# Side-chain changes in a nanobody against the acetolactate synthase small subunit

The target was the small subunit of acetolactate synthase from an Acidobacteriota bacterium: MRHTLSIVVENRVGELSRIVGLFSARGFNIESLTVAEGLDRDISRVTLVTTGDDRTIEQITRQLDKQIRVLNVEDMTALKHIEREMLLIKVRAPAGPARQEVLSLVSVFRAKVVDICDSGLIIETTGNWDKVNALLELLKPLGVVEIVRTGVVAMARLSERGFDEEVCEEEIAV

The starting binder was a 113-residue nanobody: DVQLQASGGGSVQAGGSLRLSCVASQNVFSSYVGGWYRQVPGSQRERVALITDDGTDYAGSVEGRFTISRDNAKNSIYLQMNNLKPEDSAVYYCRAFKGQFYWGQGTQVTVSS

Co-folded model of the target and the binder:
Amino acid sequence: MRHTLSIVVENRVGELSRIVGLFSARGFNIESLTVAEGLDRDISRVTLVTTGDDRTIEQITRQLDKQIRVLNVEDMTALKHIEREMLLIKVRAPAGPARQEVLSLVSVFRAKVVDICDSGLIIETTGNWDKVNALLELLKPLGVVEIVRTGVVAMARLSERGFDEEVCEEEIAV
Amino acid sequence: DVQLQASGGGSVQAGGSLRLSCVASQNVFSSYVGGWYRQVPGSQRERVALITDDGTDYAGSVEGRFTISRDNAKNSIYLQMNNLKPEDSAVYYCRAFKGQFYWGQGTQVTVSS
């Protein structure tokens, strides 16, 4: 099963390597990993996506939670959450029907053309896993030659984590 | 797996209207990607309309006459078809993405002169 983990860690030399090492030591493949400072520059958030046996992932989560500099570990998969990933997609689509179809897909997904030449273009898109992969699947027959992706960031919805122990009502959505 | 059920096809005179419905067995349209395709015997399926949370797109042959819409509470997408022409006769299929693309079973639309 695919798991999205949120790990809050003190921003110290070697902490990322230690986290990755726990997965590598057990032979887990990391599909996606993002790391950035939060509001406190001494605190970083790691968003890690992996696929594996649920029991083994649960064991790794407990081991992470025992690390001295790991402040919090949360499996976002069990929560209502928002996730986003940005992709750059290079498409071999010269002027003509293929390019027109690419541009139509860009418009309907609210993506952006960020570079273009006679032979093709580069598209920027941001969305959740299903949206970005749907666009990618629709683009593949048109000549996708390269993708570069940021990795996933995730945040619990306000209905799961509100303010001061309060949650927000789900029917108030924007 | 996801099941999609297309309905609302039938026979109509040229200039008439039909509304197609596609109901999903689970919450697939929360991924915000749905579409309608059509196929005439002996040809490949062609995309007629596409909908996301950001917009819609139509084939040039149906632009201005067809409207795709979505109702997430009913797990449904629709295709309103106005000013139908004999060239619109085909089997219509809905499509959705959840982990991968899924197809509905077709619904026949026949437009007579």

The site was largely helical. It combined hydrophobic target residues (L105, V108, F109, W129, A134, L138) with polar and charged ones (E101, S104, D130, K131, N133, E137, and R110 in a loop). Numbering is sequential along each chain and follows no antibody scheme.

All structures and binding effects here came from computation, not experiment. Each variant was compared with the template, meaning the best design up to that point.

## 1. F101Y

The F101Y change seemed to do nothing to predicted binding. In the binder's CDR3, F101 lay against target A134, E137 and L138. Tyrosine kept those contacts and added a hydrogen bond to the A134 backbone, which perhaps only repaid the cost of taking its hydroxyl out of water. The template kept F101.

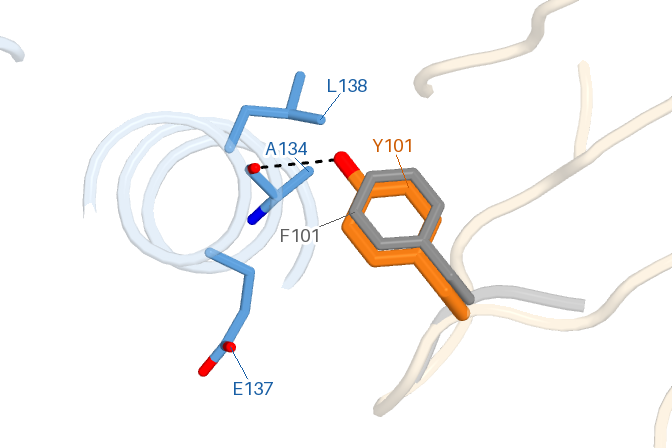
F101Y beside target A134, E137 and L138, with the old side chain gray, the new one orange and target residues blue. The close-ups each come from a single predicted structure, whose polar contacts are dashed; the text counts only contacts that most of the models share.

## 2. D57S

Predicted affinity after D57S was essentially unchanged. Aspartate and serine at this CDR2 position both rested against target V108, suggesting that the contact did not need a charge. The change was not kept.

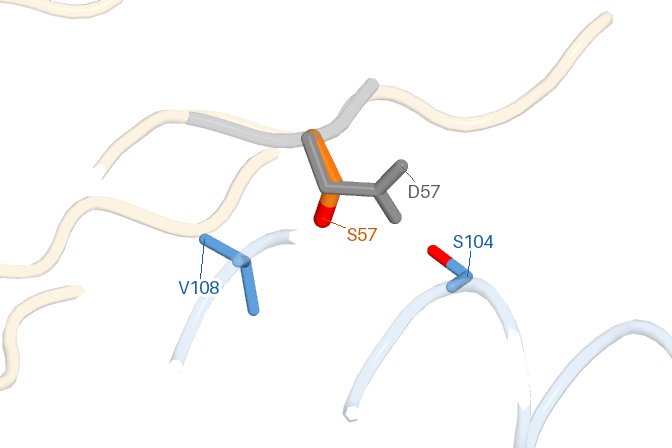
D57S with target S104 and V108.

## 3. S31G

S31G probably made a better binder, according to the prediction. In CDR1, S31 had pressed against target D130, which glycine only grazed. Elsewhere, binder F97 gained contact with target W129, while binder V33 lost target A134 and binder D53 lost its salt bridge to target K131. Glycine's small size and flexibility may have let the loops settle differently. This variant became the template.

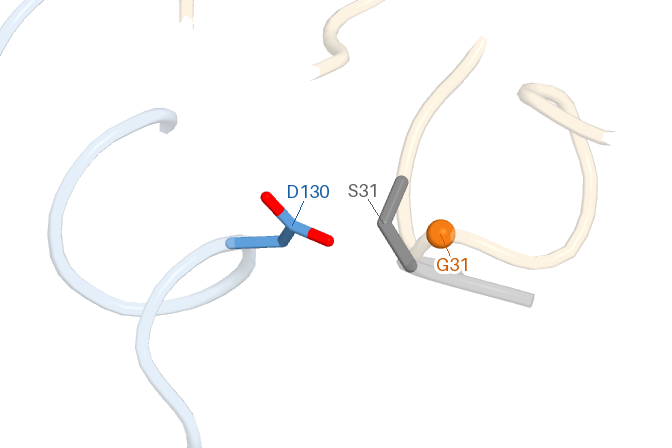
S31G with target D130.

## 4. D57V

The sequence containing D57V was predicted to bind about as tightly as the template. Valine touched target V108 as aspartate had, and binder F97 lost its contact with target W129. Pairing two hydrophobic side chains thus brought no evident net gain, and the template stayed as it was.

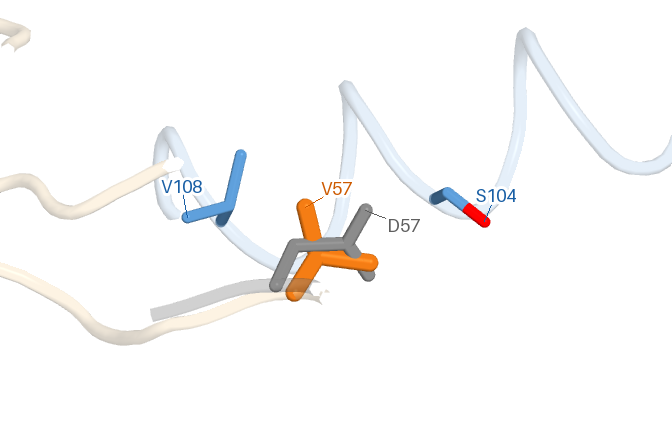
D57V with target S104 and V108.

## 5. Y32D

When introduced into the binder, Y32D severely impaired predicted binding. In the template, this CDR1 tyrosine lay against target F109 and K131 and hydrogen-bonded to the F109 backbone. With aspartate, the binder could not be placed reliably on the target, so the new contacts were unknown. A short, charged side chain plausibly could not replace the ring's broad surface. Y32 was retained.

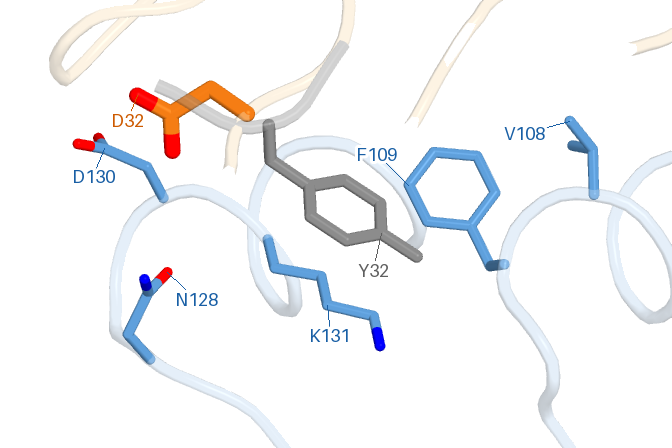
Y32D with target V108, F109, N128, D130 and K131.

## 6. G34A + D57V

For G34A + D57V, the computed verdict was better binding. Binder position 34, in CDR1, made no lasting target contact as either glycine or alanine, and V57 simply took over the contact with target V108. The contacts did not explain the gain.

Because D57V alone had been neutral on the same template, the benefit probably depended on G34A, by itself or together with valine. Alanine restricts the backbone more than glycine and may have steadied the loop. Both changes entered the template.

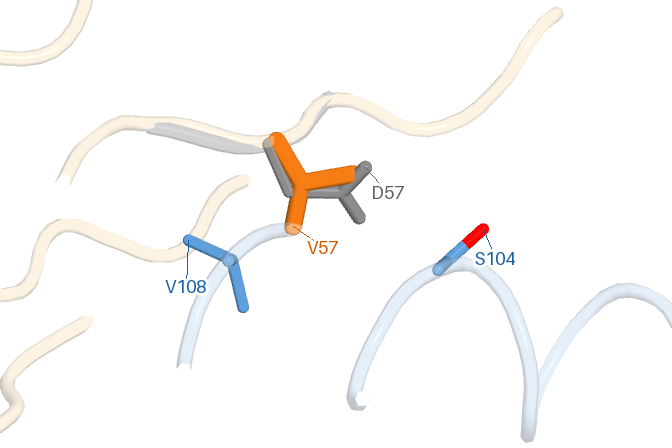
The D57V change with target S104 and V108.

## 7. R95E

The R95E change seemed to hurt predicted binding badly. At the base of CDR3, R95 only brushed target L138, and glutamate made no stable contact. Binder V33 and L50 gained contacts with target A134 and V108, respectively, but binder Y32 lost its hold on F109 and K131. The charge reversal may have disturbed the loops or been unfavorable near the target's acidic residues. The template kept R95.

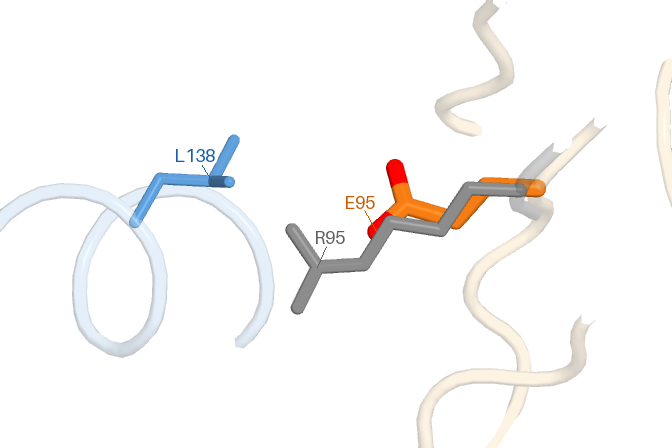
R95E with target L138.

## 8. D54I

Predicted affinity after D54I was greatly reduced. In CDR2, D54 formed salt bridges with target R110 and K131. Isoleucine lay against V108 and R110 but had no charge to offer. Binder Y32 also lost its contacts, although binder V33 and L50 picked up target A134 and L138. Hydrophobic contact appeared to be a poor exchange for charge pairing, and D54 stayed.

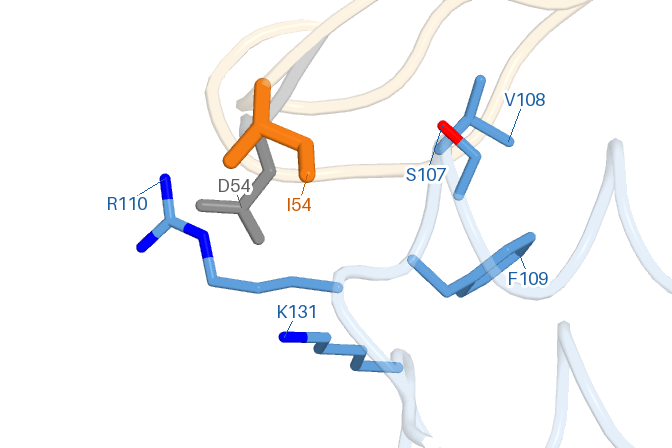
D54I with target S107, V108, F109, R110 and K131.

## 9. D54F + F101Y

D54F + F101Y probably made a much worse binder, going by the model. F54 leaned on target F109 and R110, but the salt bridges were gone, as were binder Y32's contacts. Y101 hydrogen-bonded to the target's A134 backbone and kept E137 while losing L138.

F101Y had been neutral in the starting design, so D54F was the likelier cause, though it was not tested alone. Neither change was kept.

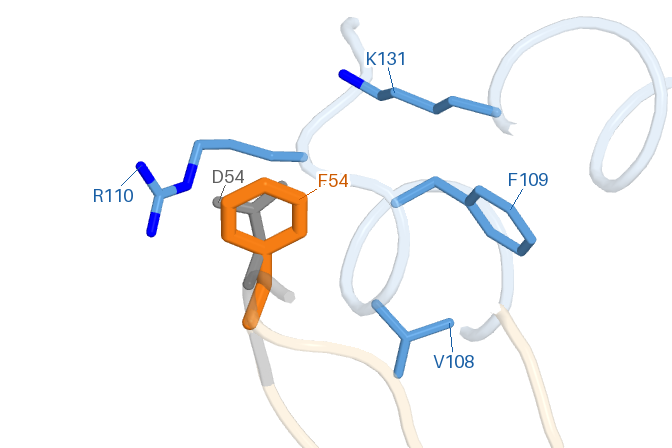
The D54F change with target V108, F109, R110 and K131.

## 10. G55K

The sequence containing G55K was predicted to bind far more loosely. In CDR2, G55 made only glancing contact with target V108, and the lysine variant gave no dependable model of the complex. The cause was therefore uncertain: the loop may have needed glycine's backbone freedom, or a long, positive side chain may have fitted poorly near target R110. G55 remained.

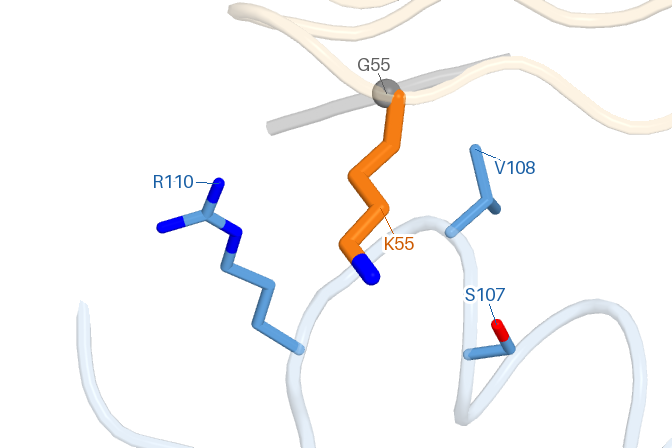
G55K with target S107, V108 and R110.

## 11. F101M

Once in the binder, F101M sharply weakened predicted binding. Phenylalanine had covered target A134, E137 and L138, whereas methionine only skimmed E137. Binder Y32 also lost its hydrogen bond to the F109 backbone. Since tyrosine had been tolerated here, the patch seemed to favor a flat, rigid ring over a flexible hydrophobic chain. The template kept F101.

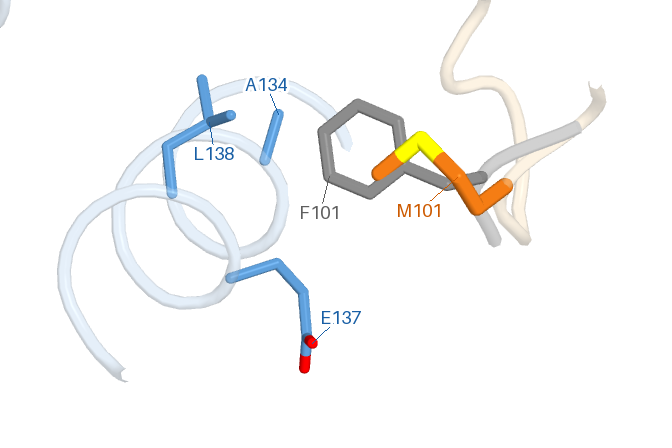
F101M with target A134, E137 and L138.

## 12. Y32G + K98Q

For Y32G + K98Q, the computed verdict was much worse binding. Glycine gave up the tyrosine's contacts with target F109 and K131, although binder L50 gained contact with V108. At CDR3 position 98, lysine and glutamine alike only grazed target D130. Loss of the ring was a plausible cause, consistent with Y32D, but the two changes were not separated. Neither was carried forward.

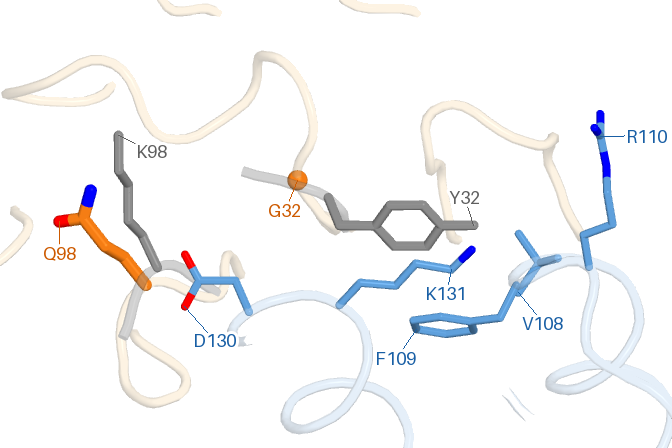
Y32G + K98Q with target V108, F109, R110, D130 and K131.

## 13. D54Q

The D54Q change seemed to do major harm to predicted binding. Glutamine still touched target R110 but formed no salt bridge with it or with K131, and binder Y32 again lost its contacts. A polar, neutral residue had now fared poorly like the hydrophobic ones, suggesting that the position needed aspartate's negative charge, and perhaps its compact shape. D54 was retained.

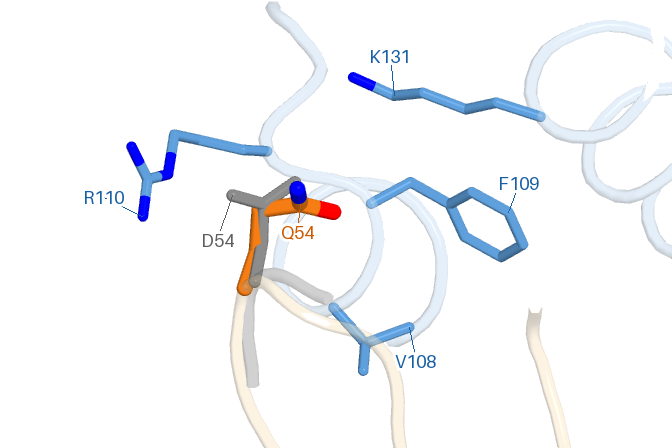
D54Q with target V108, F109, R110 and K131.

## 14. K98R + F101W

Predicted affinity after K98R + F101W was reduced. R98, like lysine, hardly reached target D130. W101 lay against target A134 and L138 and hydrogen-bonded to E137, but binder Y32 lost its contacts with F109 and K131. The larger ring may have shifted the binder, though the loss could not be assigned to either change. The template was unchanged.

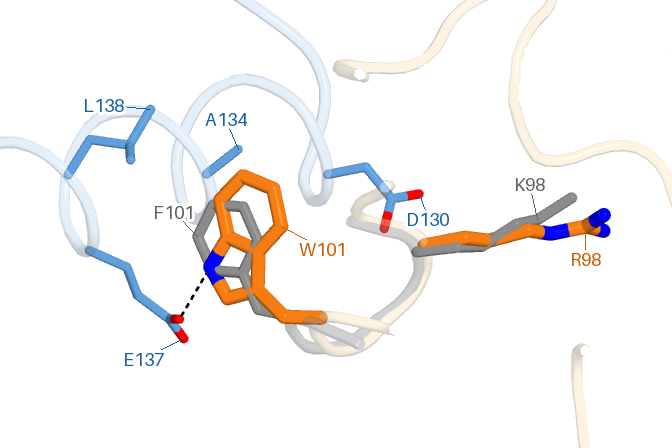
K98R + F101W with target D130, A134, E137 and L138.

## 15. F97W

F97W probably made a better binder, by the computed comparison. In CDR3, F97 lay across target W129, D130, N133 and A134. Tryptophan kept these contacts, reached E137 and hydrogen-bonded to D130. Its wider ring, with an NH donor, appeared to suit this partly polar surface.

The gain came despite the loss of hydrogen bonds from binder Y32 to the F109 backbone and from the binder's G99 backbone to D130, so those bonds were apparently dispensable. This variant became the template.

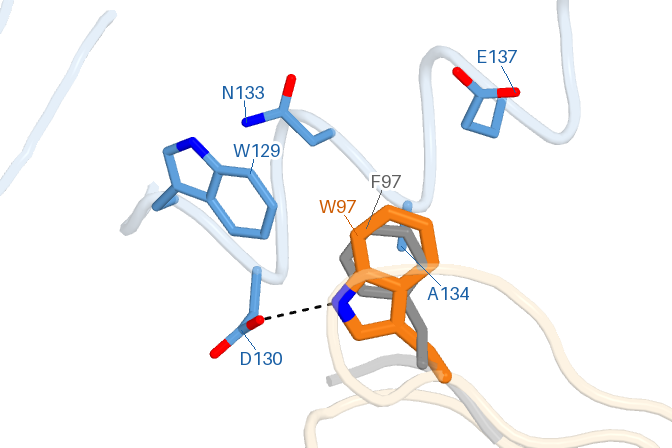
F97W with target W129, D130, N133, A134 and E137.

## 16. F101D

The sequence containing F101D was predicted to bind much more weakly. Aspartate kept no steady contact with target A134, E137 or L138, and binder W97 lost its hydrogen bond to D130. Removing the ring presumably uncovered the hydrophobic patch, and the new negative charge may have been repelled by E137. F101 was kept.

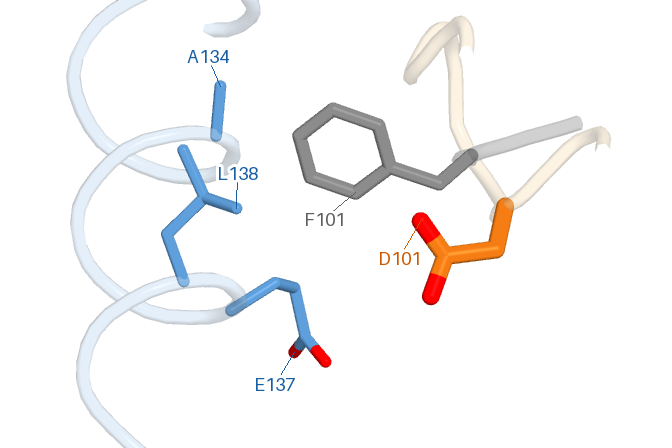
F101D with target A134, E137 and L138.

## The final design and the target's preferences

The best design overall carried S31G + G34A + D57V + F97W: DVQLQASGGGSVQAGGSLRLSCVASQNVFSGYVAGWYRQVPGSQRERVALITDDGTVYAGSVEGRFTISRDNAKNSIYLQMNNLKPEDSAVYYCRAWKGQFYWGQGTQVTVSS

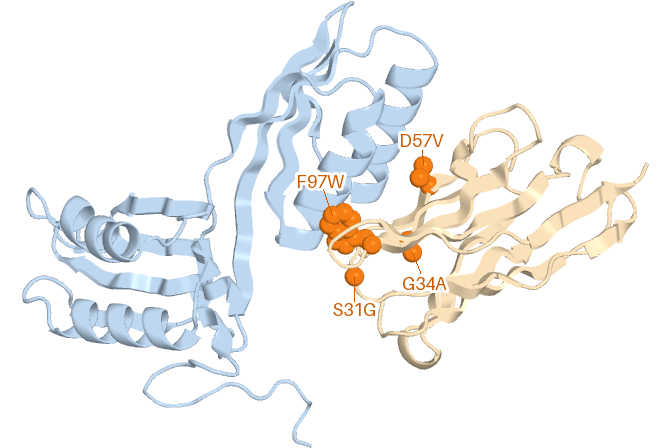
The final complex, with the target pale blue, the binder pale orange and side chains that differ from the start as orange spheres.

This design was predicted to bind far better than the starting nanobody, with a confidently modelled interface. Its unvaried contacts included binder V33 on target F109, binder T52 on V108 and F109 with a hydrogen bond to the V108 backbone, and a salt bridge from framework R47 to target E101.

The predictions favored three aromatic side chains on the binder: tyrosine at 32 against target F109 and K131, tryptophan at 97 along the helix from W129 to E137, and phenylalanine at 101 over A134, E137 and L138. Tyrosine at 101 was comparable in the starting design. They also favored aspartate at 54, paired with target R110 and K131. Position 57, beside target V108, was permissive.

Residues with little or no target contact mattered too. The predictions favored glycine at 31 and 55, arginine at 95, and alanine at 34, which was tested only with V57. They argued against removing the rings at 32 or 101, neutralizing 54, placing lysine at 55 or reversing the charge at 95.